Mutating a Minibinder Against a SpoU-Type Methyltransferase

The surface this binder covers is formed by two target helices, one near each end of the chain, and neighbouring loops. It is rich in phenylalanines, with polar and charged groups among them. The target is a tRNA/rRNA methyltransferase SpoU type domain-containing protein from Prolixibacteraceae, possibly a single domain of it.

Target sequence: METNSVAFFQSQNYPGLPAKPLVAAWKVKNPENVGSLMRLVDNVGGDTLYLLDDENPKRESSIKKTAGLSFKNVRLVTISFAEFFQSIPDDYKLVAIETNENSKNLFTTKLPAKVAFLLGSEMHGLSDELISRCEQSLHIPMTGPCKSMNISHALSVALFEWVRQQLFAK

Starting minibinder, 83 residues: GGGDDDDEREMRLYKELVALMKEMHALYDSNDPADIRRDIAAARRLGEVIEELGSDHPLVQVVKMSQPYALKAAEAAYARVTS

Initially, the binder's first helix runs from target Asn4, past target Phe8 and Phe168, to the target's C-terminus. Its third helix and the preceding loop cover target Phe9, Phe160, Arg164 and the region around target Phe107.

All structures and outcomes here are computed predictions, untested by experiment. Each candidate is built on and compared with the baseline, the best design so far. Mutations and residues belong to the binder unless assigned to the target.

1. D7N, E10Q and M11A leave predicted affinity about the same. Asn7 keeps the hydrogen bond to target Asn4, while Gln10 only grazes that residue and Ala11 gives up most of methionine's contact with target Phe8. These contacts appear to contribute little. The starting design remains the baseline.

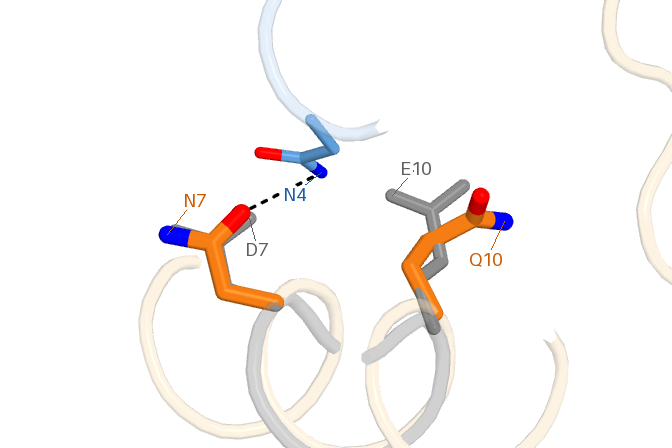
D7N and E10Q beside target Asn4, with old side chains in gray, new ones in orange and target residues in blue. Throughout, dashed lines are the polar contacts of just the one model drawn; the text goes by what most predictions agree on, which may be fewer bonds.

2. With K15D, H25D, S66L and Y69R, the candidate scores far below the baseline. It cannot be placed reliably on the target, so its contacts are unknown. Leucine cannot make Ser66's hydrogen bond to target Arg164, and the other mutations alter charge at packing positions, but no single cause can be isolated.

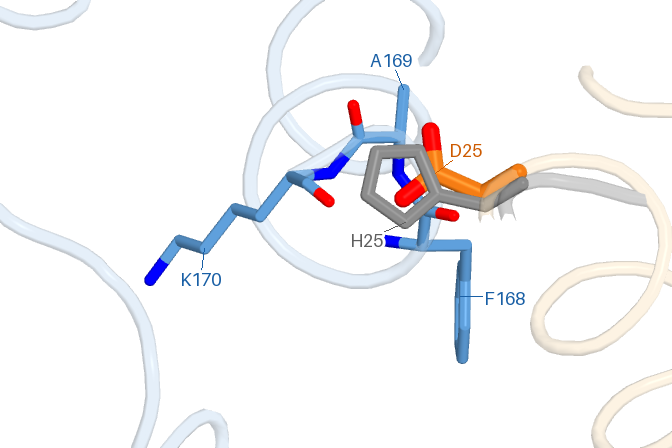
H25D overlaid on the baseline pose, near target Phe168, Ala169 and Lys170.

3. D7S, Y14F and Y69E make predicted affinity much lower, and no dependable binding mode emerges. In the baseline, Tyr69 lies against target Phe107, Thr108 and Pro141, a largely nonpolar patch that probably suits glutamate poorly. Shortening Asp7 or removing the Tyr14 hydroxyl could also matter.

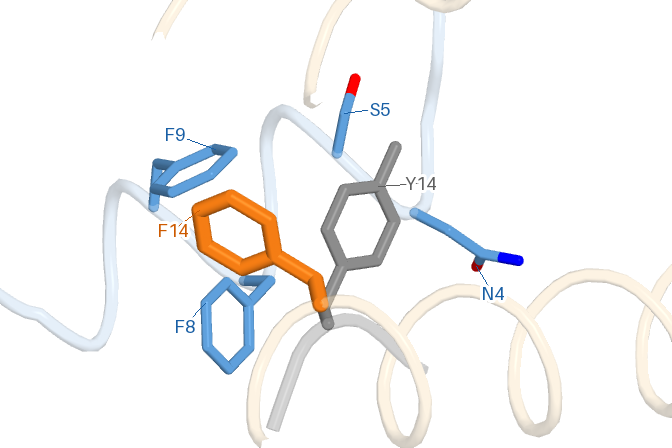
Y14F overlaid on the baseline pose, with target Asn4, Ser5, Phe8 and Phe9.

4. The combination K15I, L59I, V60L and V63A underperforms badly in silico, and its position on the target is uncertain. Leu59, Val60 and Val63 together cover target Phe9, Arg164 and Phe168 in the baseline. Their replacements are still hydrophobic, which suggests that size and branching matter here, although K15I may share the blame.

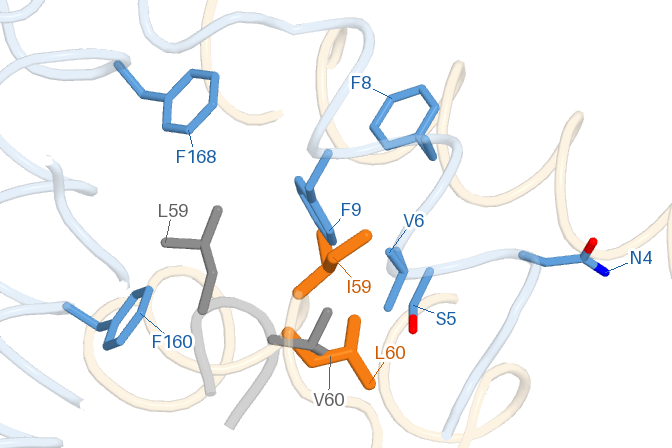
L59I and V60L superimposed on the baseline pose, near target Phe9, Phe160 and Phe168.

5. With M21E, H25F and Y69F, the modelled interface improves greatly. Glu21 retains methionine's contact with target Phe168 and adds a salt bridge to target Arg164. Phe25 trades histidine's hydrogen bonds to the backbone of target Ala169 and Lys170 for packing against target Arg164, Gln165, Phe168 and Ala169. Phe69 keeps tyrosine's partners. The charge pair and broader packing plausibly explain the gain, though their shares cannot be separated. All three mutations are carried forward.

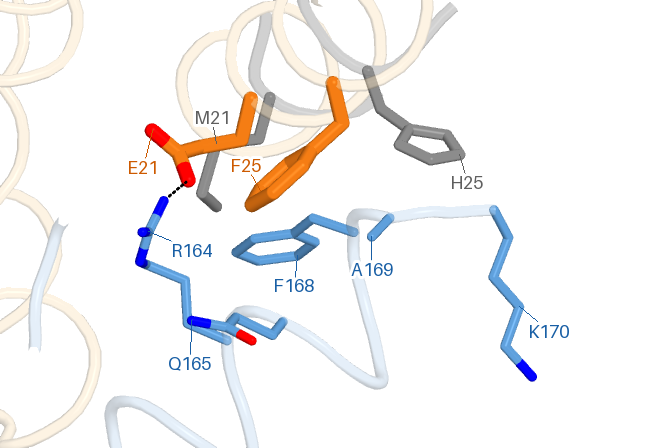
H25F and M21E with target Arg164, Gln165, Phe168, Ala169 and Lys170.

6. E8A, Y28K, G54Q and V63I give higher predicted affinity. Positions 8, 28 and 54 make no lasting target contact before or after. Ile63, one carbon larger than valine, still rests on target Arg164, while Val62 loses its contact there. The contacts do not explain the gain. This candidate becomes the baseline.

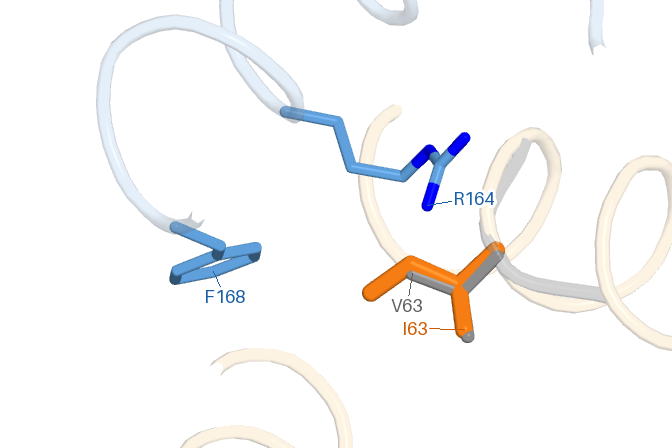
V63I beside target Arg164 and Phe168.

7. The candidate carrying Y14F, V18N, M65S and S66N scores far below the baseline and yields no trustworthy complex. Val18 normally touches target Phe8 and Phe168, and Met65 touches target Phe107 and Val157. Polar replacements would probably shed water there without finding hydrogen-bond partners to repay the cost.

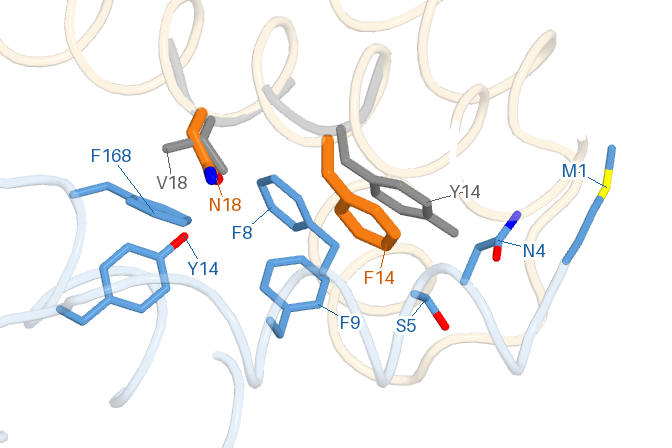
Y14F and V18N overlaid on the baseline pose, near target Phe8, Phe9 and Phe168.

8. After E21L, D56E and H57Q, the modelled interface deteriorates sharply. Leu21 still touches target Phe168 but cannot form the salt bridge, and Phe25 exchanges target Arg164 and Gln165 for Lys170. Gln57 gains a hydrogen bond to target Ser5 while losing histidine's packing against target Val6 and Phe9. Position 56 stays out of contact. The new hydrogen bond apparently cannot offset the losses.

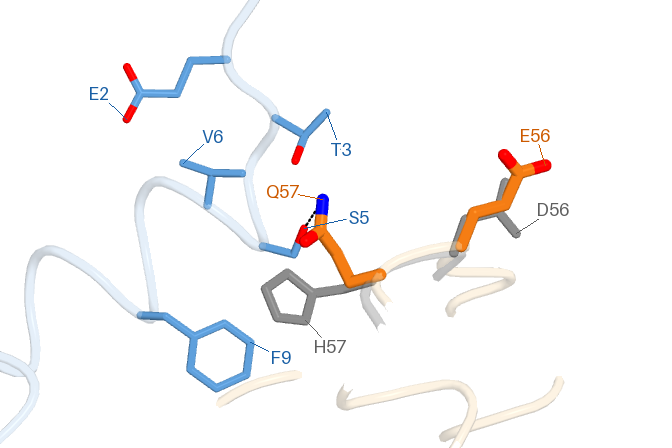
H57Q and D56E near target Ser5, Val6 and Phe9.

9. E21Q, K28E, L59F and F69L lower predicted affinity by a wide margin. Gln21 reduces the salt bridge with target Arg164 to a hydrogen bond. Leu69 keeps target Thr108 but loses target Phe107 and Pro141, suggesting that a ring spans this patch better. Phe59 additionally reaches target Phe160, so one residue can gain a partner while the design as a whole declines.

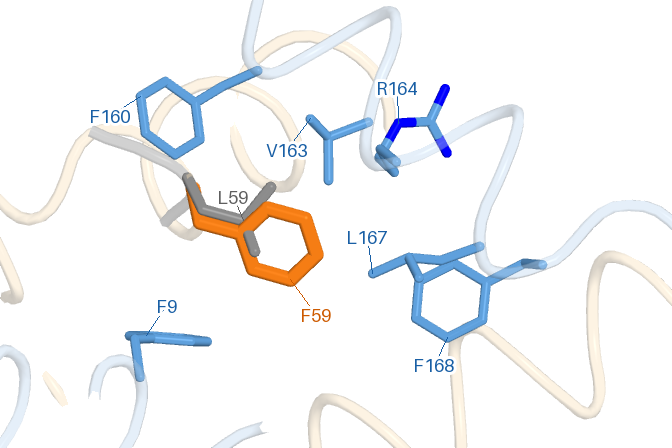
L59F among target Phe9, Phe160, Arg164 and Phe168.

10. With E10I, V18M and D56T, the design heavily underperforms in silico and has no reliable placement. Isoleucine cannot reproduce Glu10's hydrogen bond to target Asn4. Methionine may be too long for valine's space by target Phe8 and Phe168, which, alongside candidate 7, suggests a preference for a compact nonpolar residue.

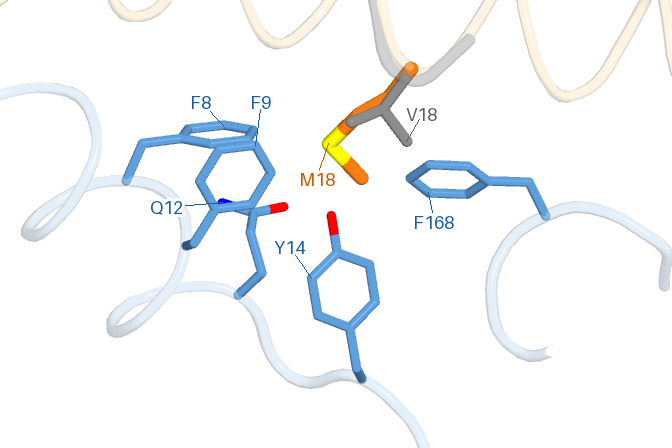
V18M superimposed on the baseline pose, near target Phe8, Phe9 and Phe168.

11. E21M, F25H, Q54G and F69Y restore four starting residues, and predicted affinity is much lower. The binding geometry is unresolved, but methionine cannot form a salt bridge with target Arg164, and histidine may not match Phe25's packing. This is consistent with candidate 5, whose mutations are all undone here.

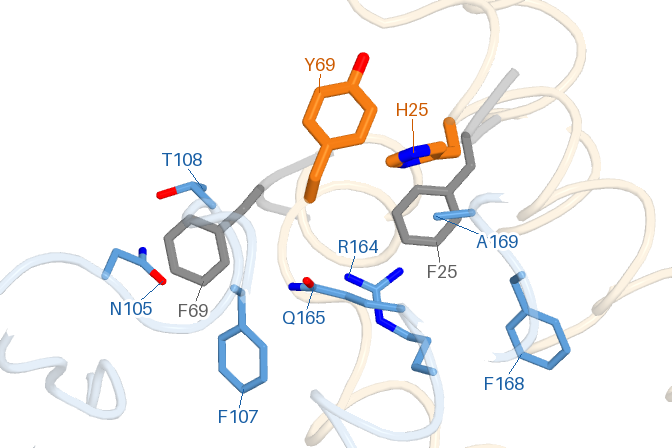
F69Y and F25H overlaid on the baseline pose, with target Phe107, Thr108, Arg164 and Phe168.

12. Under Y14W, K22E, F25D and I63M, the modelled interface deteriorates severely. Trp14 loses target Asn4, and Asp25 loses target Arg164 and Gln165 while hydrogen-bonding to the backbone of target Lys170. Glu22 swaps lysine's contact with target Phe168 for a hydrogen bond to the target's own Tyr14. Met63 reaches target Phe168, but Leu59 leaves it, and His57 leaves target Val6 and Phe9. Disrupted packing probably outweighs the additions.

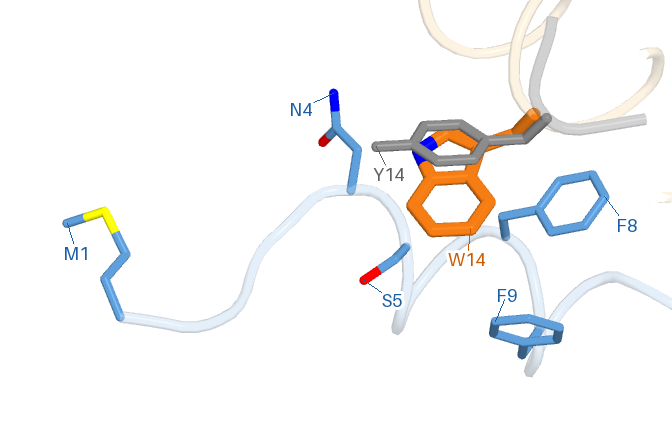
Y14W beside target Asn4, Ser5, Phe8 and Phe9.

13. The candidate with K15I, E21D, D56E and P58I scores below the baseline. The mutated positions keep their contacts, including the salt bridge from Asp21 to target Arg164. Elsewhere, Ser66 gains a hydrogen bond to that arginine, Leu59 shifts from target Phe168 to Phe160, Val62 loses target Val157, and Phe69 loses target Thr108. The shorter acid or the replacement of proline may reseat the third helix.

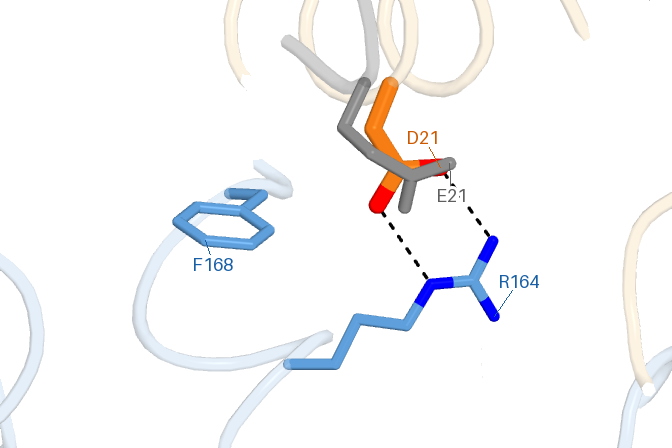
E21D with target Arg164 and Phe168.

14. E10A, K15R, Q54M and H57R give far lower predicted affinity, with no well-defined complex to inspect. The ring of His57 lies against target Ser5, Val6 and Phe9 in the baseline, and a long, charged arginine may fit there poorly. The other mutations could contribute too.

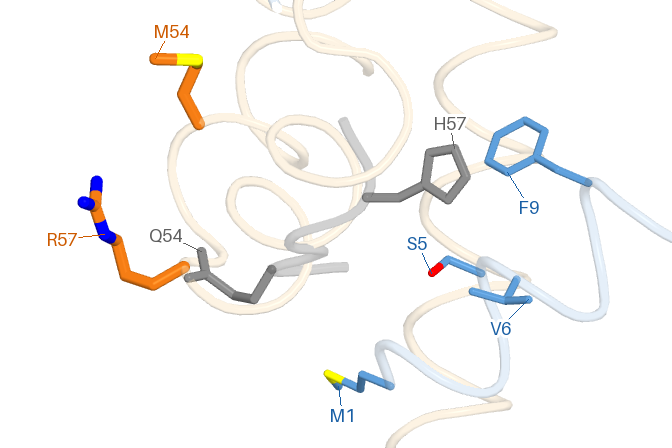
H57R and Q54M overlaid on the baseline pose, near target Ser5, Val6 and Phe9.

15. Combining D56E, H57N and L59Y produces a candidate that greatly underperforms in silico. Its contacts cannot be assigned with confidence. Asparagine removes the ring at position 57, while tyrosine may push extra bulk and a hydroxyl into leucine's place by target Phe9 and Phe168.

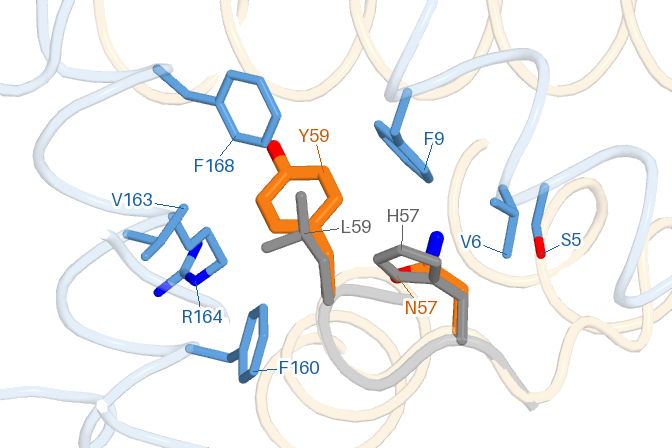
L59Y and H57N superimposed on the baseline pose, with target Val6, Phe9, Phe160 and Phe168.

16. With Y14R, D56Y and L59M, the candidate scores far below the baseline and finds no convincing orientation. Arginine would replace Tyr14's aromatic packing against target Phe8 and Phe9 with a charged group. That is a plausible penalty, though the accompanying mutations prevent a firm attribution.

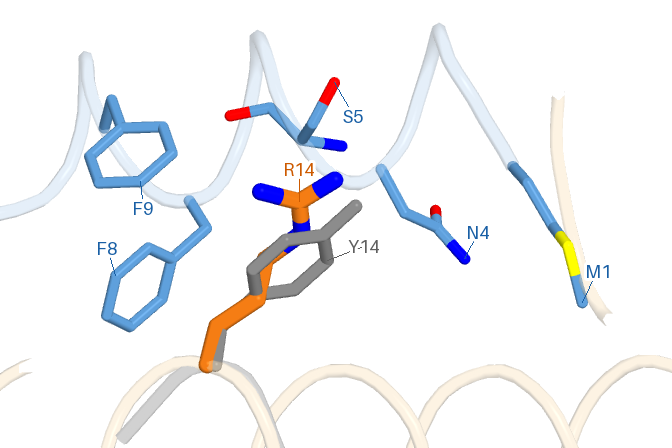
Y14R overlaid on the baseline pose, beside target Asn4, Ser5, Phe8 and Phe9.

The best design overall is candidate 6, with far higher predicted affinity than the start. It combines M21E, H25F and Y69F with E8A, Y28K, G54Q and V63I.

Final sequence: GGGDDDDAREMRLYKELVALEKEMFALKDSNDPADIRRDIAAARRLGEVIEELQSDHPLVQVIKMSQPFALKAAEAAYARVTS

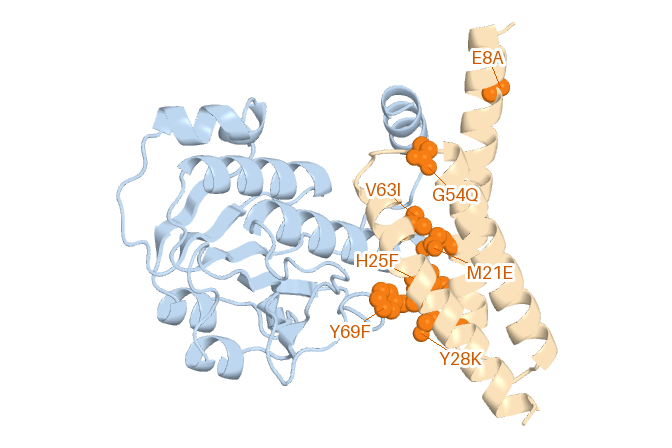
The final complex, with the target in pale blue, the binder in pale orange and side chains that differ from the start as orange spheres.

Because the mutations come in groups, preferences at single positions are inferences. Around target Arg164 and Phe168, the predictions favor glutamate at binder position 21 for a salt bridge and phenylalanine at 25 for broad packing. Over target Phe8 and Phe9, they favor keeping aromatic Tyr14, compact Val18, the ring of His57, and aliphatic Leu59 and Val60. Along the rest of the third helix, they favor nonpolar Pro58, Val62, Ile63 and Met65, small Ser66, and an aromatic ring at 69 against target Phe107 and Pro141. Positions 7, 10 and 11 appear to tolerate some change.

The predictions disfavor removing the negative charge at 21, putting polar or charged side chains in place of those covering the target's phenylalanines, and reshaping the residues at 14, 18, 57 and 59, even with chemically similar replacements.